# Minibinder design against an NADH:ubiquinone oxidoreductase-like domain

The target is the NADH:ubiquinone oxidoreductase-like 20kDa subunit domain-containing protein from Bacteria candidate phyla.

Target sequence: MLYDKVNLRYIIFGSGCCIDTFFSLDSEYYRSEKIILERTESYEEADIIILYGCFSQSSFQFIEDEIFKKSKKKIYVGNFTFLDESMKDEIVKNVDRLILGCPVDCKSLIEFLEGEFYDRE

Starting binder: PSLKELLQEIREKVEETKEELPPETRKRVEELIEAIAEAETPEEKLEKLYQIIGVISREGAENDNISFENFLRYIFLMYRIYKEIEKMQ

The predicted pose of the binder on its target:
């Protein structure tokens, strides 16, 4: 069943050696027939919040205080083993999906987003 | 915005956050920003940008002094600079 494409605004919070992999997520190379991606710097305007990689304690405190409280869809992407155990526990409790990898496969991320925002209609 | 305008925006962010960055880190980021401006080819500009990304990403993972909002702004500005350099290729 074919519908018009879904426009998705995304924000990426994170750090790590592969963060530039996500700079091309909205490029023509990863163009989807189902979704149109637009990167934003506003977590309030985003349809999905992507947490990537590692965080300082103060950055993770902000995530706990502000981001985990949002009803928006949240995912963690990256190598979970580099996180403190307390951060892992909070992420598992508060995000909707983990996409684990180093490096992260952008096609797999696109397929997940298609399933969450297009195929669930 | 143009690459020139984006480089000015990140220069201003570095000045705004000078108390949040270690002095050595600030100096290195400032030098790399100017190296992007002076590089002759998009490939050279990207090499310098990747170095800034590495420095700022390490700060985001380890530095409790930088506010999360300022860190997000850095990431977004580097993304915008990347997209402008990509257009040159």
């Amino acid at each position: 069943m074919l519908y018009d494409k879904v426009n998705l605004r995304y924000i990426i919070f994170g750090s790590g050696c592969c963060i530039d992999t996500f700079f091309s997520l909205d490029s023509e190379y990863y163009r989807s027939e189902k979704i149109i991606l637009e990167r934003t710097e506003s977590y309030e305007e985003a349809d999905i919040i992507i947490l990537y990689g590692c965080f300082s304690q103060s950055s993770f405190q902000f995530i706990e205080d502000e981001i985990f409280k949002k009803s928006k869809k949240k995912i963690y992407v990256g190598n979970f083993t580099f996180l403190d155990e307390s951060m892992k526990d909070e992420i598992v409790k508060n995000v909707d999906r983990l996409i684990l990898g180093c490096p992260v496969d952008c096609k797999s991320l696109i397929e997940f987003l298609e399933g969450e925002f297009y195929d669930r209609e | 915005p143009s690459l020139k305008e984006l480089l000015q925006e990140i220069r201003e962010k570095v000045e705004e956050t000078k108390e949040e960055l270690p002095p050595e880190t600030r100096k290195r980021v400032e030098e790399l920003i100017e190296a992007i401006a002076e590089a002759e080819t998009p490939e050279e500009k990207l090499e310098k940008l990747y170095q800034i990304i590495g420095v700022i990403s390490r700060e985001g993972a380890e530095n409790d002094n930088i506010s999360f909002e300022n860190f997000l702004r850095y990431i977004f500005l580097m993304y915008r600079i990347y997209k402008e350099i990509e257009k040159m290729q």

All structures and binding outcomes described here are computed predictions, not measurements.

## Round 1: Y79F

With Y79F, the predicted interaction with the target is greatly weakened. Y79, on binder helix 4, lies against target F23, D26 and R39 and hydrogen-bonds to D26. Phenylalanine keeps the ring, yet the variant has no reliable placement on the target. Since only the hydroxyl is removed, its bond to D26 probably matters.

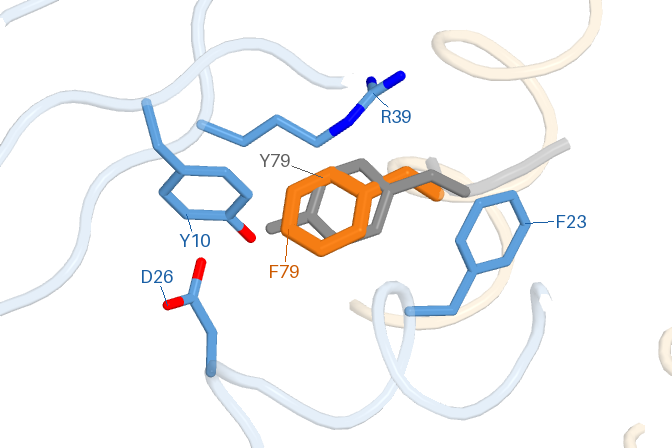
Y79F near target F23, D26 and R39, with the old side chain in gray, the new one in orange and target residues in blue. Throughout, dashed lines are the polar contacts of just the one model drawn; the text goes by what most predictions agree on, which may be fewer bonds.

## Round 2: Y79K

Y79K is predicted to be very unfavorable for binding. Lysine could in principle pair with target D26, but it lacks a ring to lay against target F23, and the binder's position becomes uncertain. The site appears to need both ring and hydroxyl, so Y79 stays.

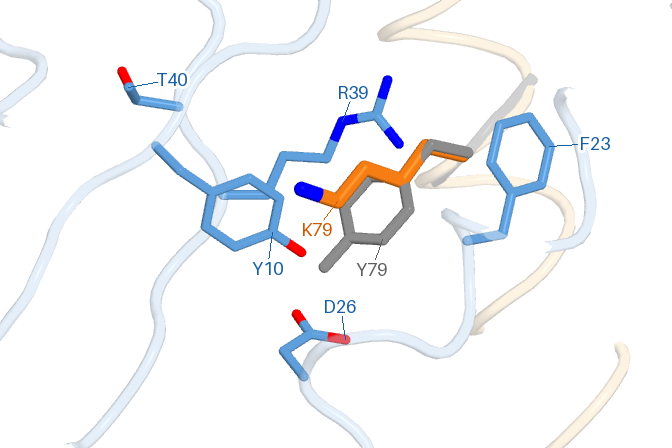
Y79K, laid onto the earlier design's pose, near target F23, D26 and R39.

## Round 3: D64R

The D64R variant is expected to associate less readily than the best design so far. D64, in the loop between binder helices 3 and 4, hydrogen-bonds to the backbone of target Q57 and S58 and to the S58 side chain. A short carboxylate suits backbone NH groups at the start of a helix. Arginine, a long hydrogen-bond donor, probably cannot fill that role, and no dependable complex emerges.

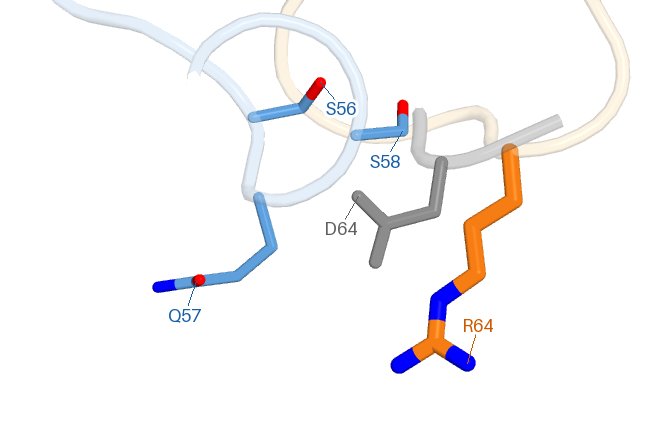
D64R beside target S56, Q57 and S58.

## Round 4: D64R and F76N

Predicted binding strength with D64R and F76N is far lower than for the best design so far. Besides the loop change, this removes the helix 4 ring that rests on target R39, T40 and E41. The drop exceeds that of D64R alone, but the docking is too uncertain to show why, or what asparagine would do by itself.

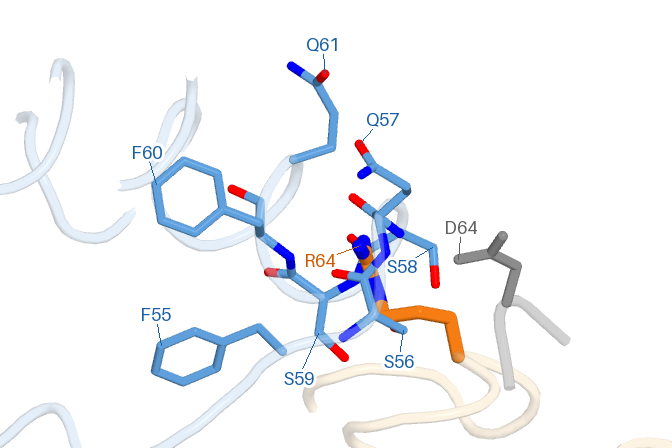
D64R, laid onto the earlier design's pose, beside target S56, Q57 and S58.

## Round 5: R73A

In the R73A variant, the modelled interaction is weakened. R73, on binder helix 4, forms a salt bridge with target E41. Alanine has neither the charge nor the reach for this, and the binder no longer settles convincingly. E41 seems to benefit from a positive partner.

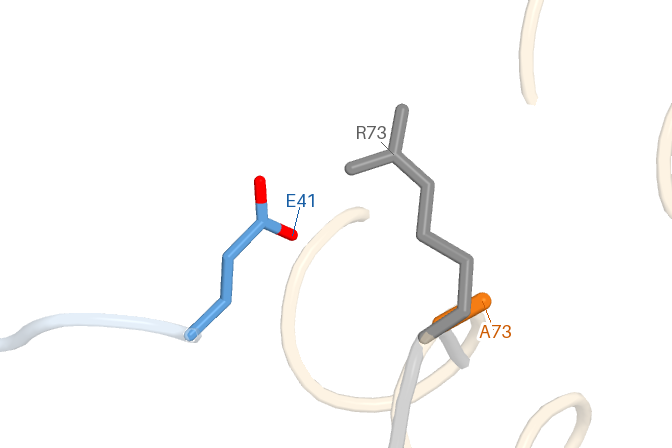
R73A opposite target E41.

## Round 6: E62G and F76M

Together, E62G and F76M are computed to be very unfavorable for binding, and no reliable arrangement is found. Binder E62 only grazes target S56, but glycine may loosen helix 3. Methionine replaces the ring against target R39, T40 and E41 with a flexible chain. Their effects cannot be separated, and the starting design remains the best so far.

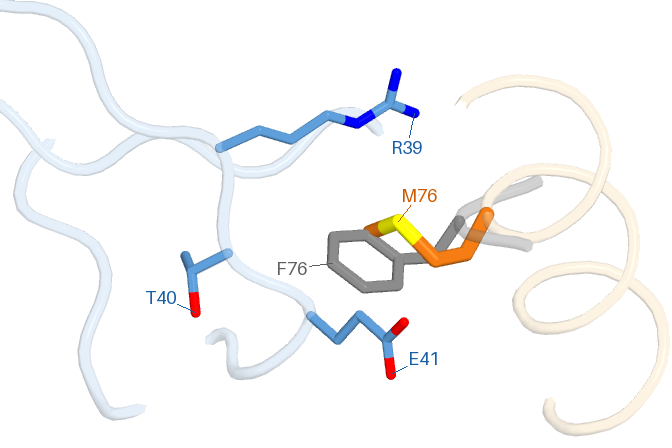
F76M near target R39, T40 and E41.

## Round 7: I53W and E69D

The variant with I53W and E69D is predicted to associate more readily than the best design so far. On binder helix 3, I53 reaches only target F23, whereas tryptophan covers I19, F22 and F23, a hydrophobic helix face suited to a broad ring. On helix 4, E69 touches target F62, while the shorter aspartate has no lasting contact.

Binder Y50 also shifts from target D20 to I19, binder I75 meets target F13, and binder Y82 hydrogen-bonds to target S24. The added packing is a plausible explanation, though neither substitution is tested alone. Both are carried forward.

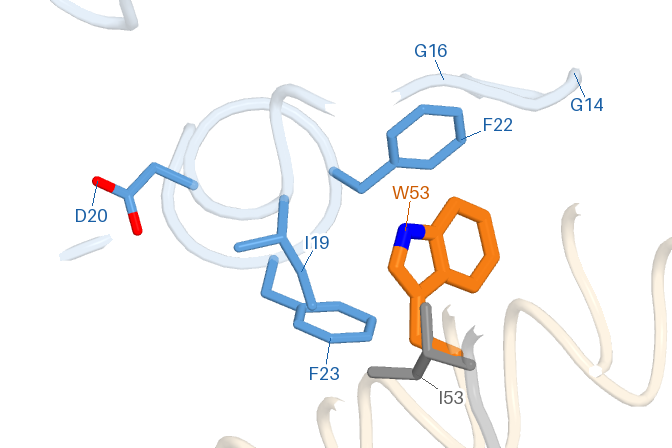
I53W near target I19, F22 and F23.

## Round 8: F68Y

Computed binding strength for F68Y is lower than for the best design so far. F68, on binder helix 4, sits among target F13, S59, F62 and I63. Tyrosine keeps the first three contacts but loses I63, and binder I75 slips off target F13. The extra hydroxyl may fit poorly in this largely nonpolar site.

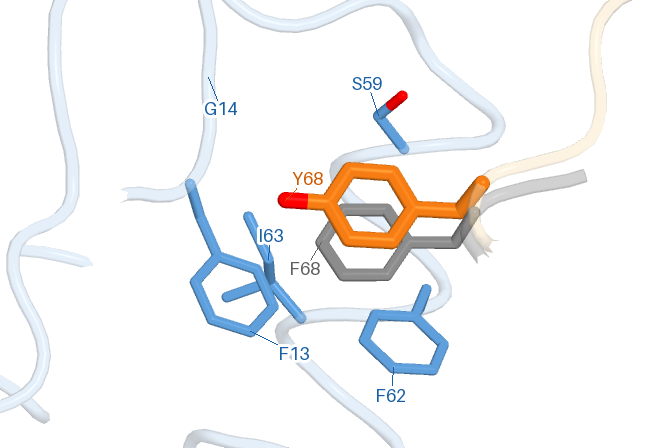
F68Y among target F13, S59, F62 and I63.

## Round 9: L72Q

With L72Q, the predicted interaction is greatly strengthened. L72, on binder helix 4, contacts only target F13, while glutamine extends along that strand to I11 too. Binder F68 gains target Y43, binder F71 trades target G14 for F13, and the backbone of binder A61 hydrogen-bonds to target S15. A longer, polar-tipped side chain may suit the strand and let its neighbors seat better. L72Q is kept.

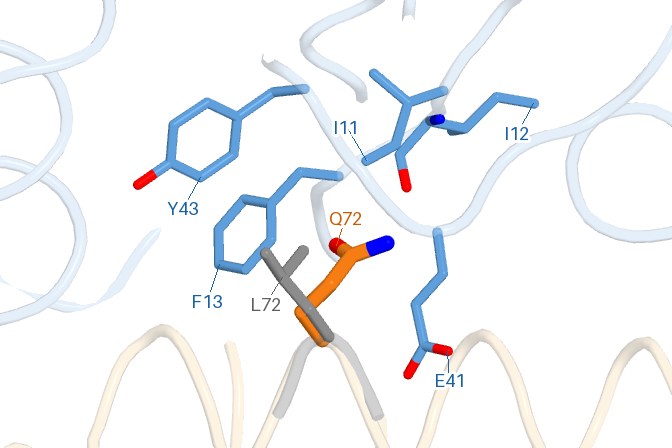
L72Q beside target I11, I12, F13 and Y43.

## Round 10: F68L and I75M

F68L with I75M is expected to be very unfavorable for binding. Binder F68 now touches target F13, Y43, S59, F62, I63 and I67, of which leucine retains only S59 and F62. Further along helix 4, methionine at 75 contacts target F22 instead of F13. Both positions thus let go of F13, a likely cost, though the share of each is unknown.

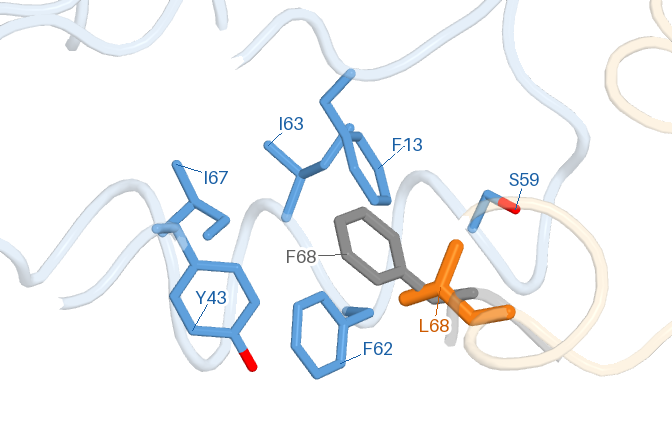
F68L among target F13, Y43, S59, F62, I63 and I67.

## Round 11: D64R

On the current design, D64R is predicted to associate far less readily than the best design so far. Binder D64 still hydrogen-bonds to the backbone of target Q57 and S58, and arginine again leaves the binder without a clear position. The gains elsewhere apparently do not make this loop anchor dispensable.

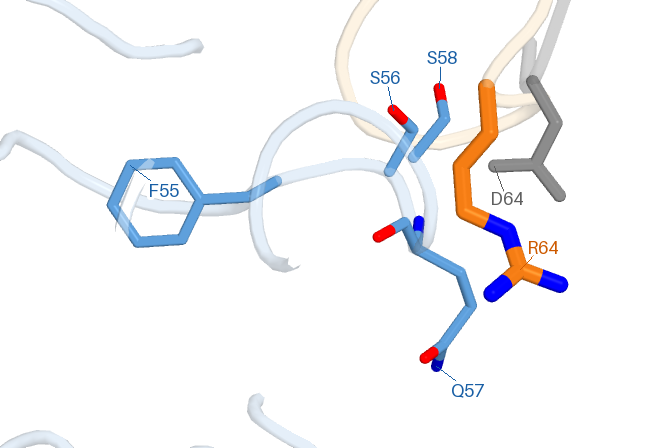
D64R, laid onto the earlier design's pose, beside target F55, S56, Q57 and S58.

## Round 12: S57T and F68L

Modelled binding strength with S57T and F68L is much lower than for the best design so far. S57, on binder helix 3, hydrogen-bonds to target S15 and the G16 backbone. Threonine's added methyl may crowd this close approach, while leucine removes the ring at 68. No trustworthy complex is available to tell these effects apart.

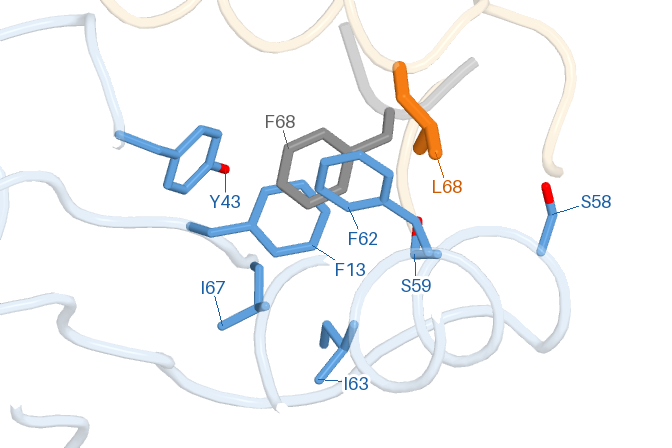
F68L near target F13, Y43, S59, F62 and I63.

## Round 13: F68M

In the F68M variant, the computed interaction is weakened. Methionine keeps target F13, S59 and F62 but misses Y43, I63 and I67, which phenylalanine reaches. New hydrogen bonds from binder D64 and Q72 do not make up the difference. Hydrophobicity alone seems insufficient here, and the shape of a flat ring probably counts.

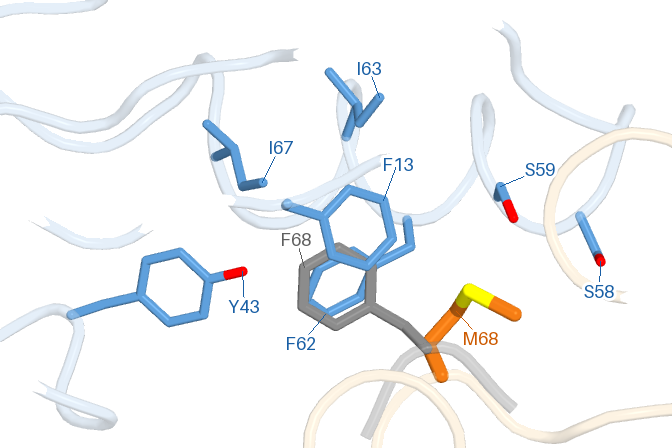
M68 of the F68M variant among target F13, Y43, F62, I63 and I67.

## Round 14: Y50F

Y50F is predicted to be very unfavorable for binding. Y50, on binder helix 3, rests on target I19, and phenylalanine keeps that contact and adds F23. These local contacts do not explain the drop. More distant losses, binder A61 from target S15 and binder F68 from target Y43, suggest that the binder sits slightly differently.

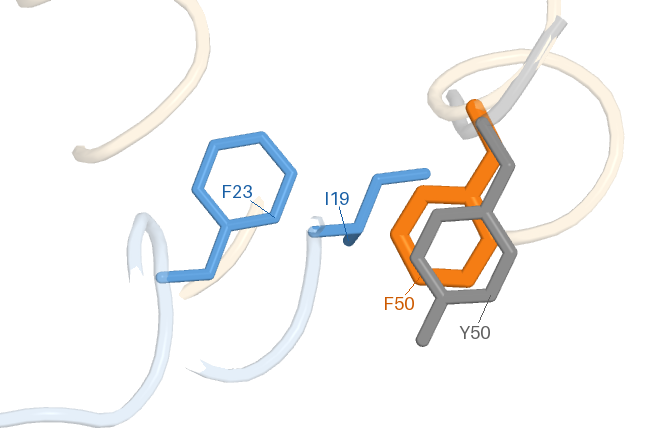
Y50F beside target I19 and F23.

## Round 15: F76N

The F76N variant is expected to associate more readily than the best design so far. Binder F76 touches target T40 and E41, and asparagine touches only E41. Binder R80 replaces R73 in the salt bridge to E41, while binder Q72 gains target Y43 and a hydrogen bond to the target I12 backbone. Backbone hydrogen bonds from binder S57 and A61 to target S15 are lost.

A small polar residue may give these neighbors room. Any such benefit seems to depend on context, since round 4 paired F76N with D64R and lacked Q72. F76N is carried forward.

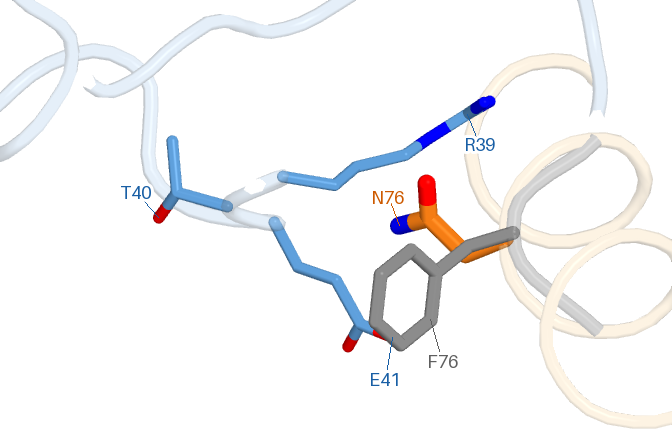
F76N near target R39, T40 and E41.

## Round 16: A61V

Predicted binding strength for A61V is far below that of the best design so far. A61, on binder helix 3, touches target C54 and shares a backbone hydrogen bond with target S56. Valine adds contact with target F55, but binder G60 and A61 both lose their bonds to S56, and binder D64 loses its bond to target Q57. The branched side chain probably pushes the backbones apart.

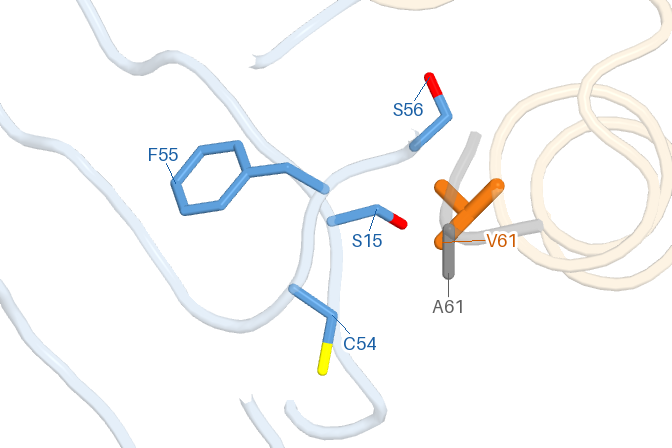
A61V near target S15, C54, F55 and S56.

## Round 17: F68L and D69E

With F68L and D69E, the modelled interaction is weakened. Leucine touches target F13, S59 and F62 but gives up Y43, I63 and I67, and binder Q72 loses its hydrogen bond to target Y43. Binder D69 only brushes target F62, and glutamate makes no stable contact. The missing ring is the likelier cause, though it is not isolated.

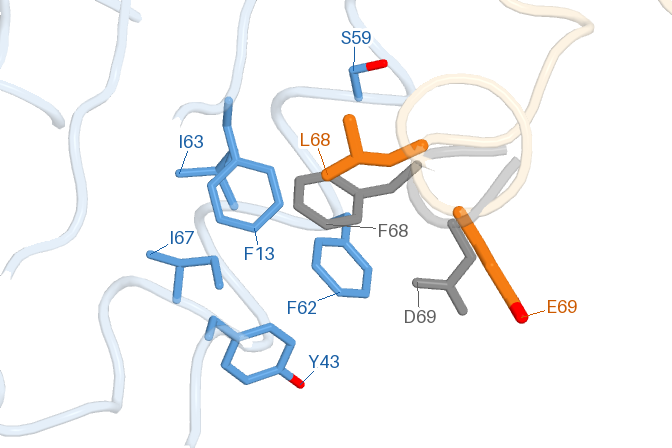
F68L and D69E near target F13, Y43, F62, I63 and I67.

## Round 18: F68H and D69I

F68H with D69I is predicted to be roughly neutral for binding. Histidine contacts just target F13 and F62, and isoleucine finds no consistent partner. Binder F71 gains target G14, while binder Q72 loses target I11. The contacts do not explain why the result holds level; a compact flat ring may be enough, or I69 may compensate. Neither substitution is kept.

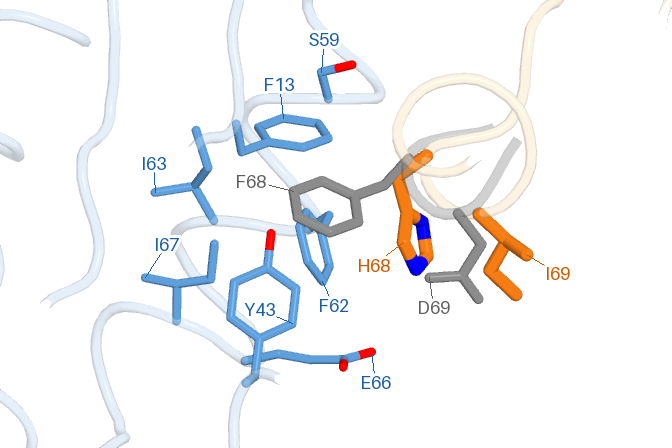
F68H and D69I near target F13, Y43, F62, I63 and E66.

## What the target wants from a binder

The best design overall comes from round 15 and carries I53W, E69D, L72Q and F76N. It is predicted to bind far better than the start, with a confidently modelled interface.

Final binder: PSLKELLQEIREKVEETKEELPPETRKRVEELIEAIAEAETPEEKLEKLYQIWGVISREGAENDNISFDNFQRYINLMYRIYKEIEKMQ

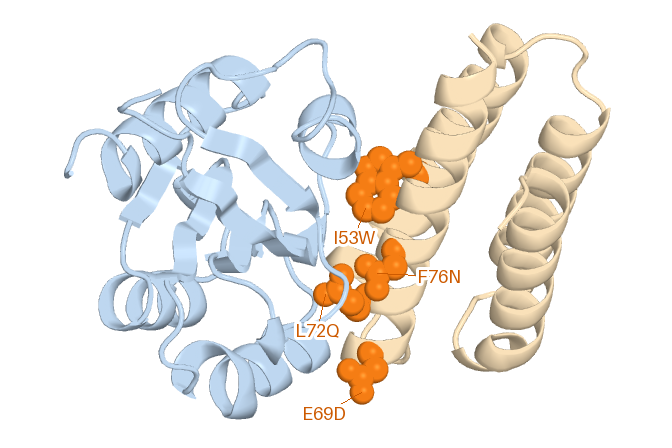
The final complex, with the target in pale blue, the binder in pale orange and side chains that differ from the start as orange spheres.

The predictions favor aromatic cover for two hydrophobic areas. Target I19, F22 and F23 take binder Y50, W53 and Y79, with the tyrosine hydroxyls at 50 and 79 both worth keeping. Around target F13 and F62, binder position 68 favors phenylalanine, with histidine level only in a variant that also carries D69I. Beside it, glutamine at 72 combines packing with hydrogen bonds to target I12 and Y43.

Along target C54 to S58, the predictions favor a close backbone approach, with glycine at binder position 60, alanine at 61 and aspartate at 64. The acidic target residues pair with basic binder residues, E41 with R80 (earlier R73) and D26 with K83, and asparagine suits binder position 76 in the final design.

They disfavor phenylalanine at binder position 50 or 79, lysine at 79, valine at 61, arginine at 64, and tyrosine or a nonaromatic chain at 68. An added hydrophobic contact appears to be a poor trade when it disturbs the hydrogen bonds that position the binder.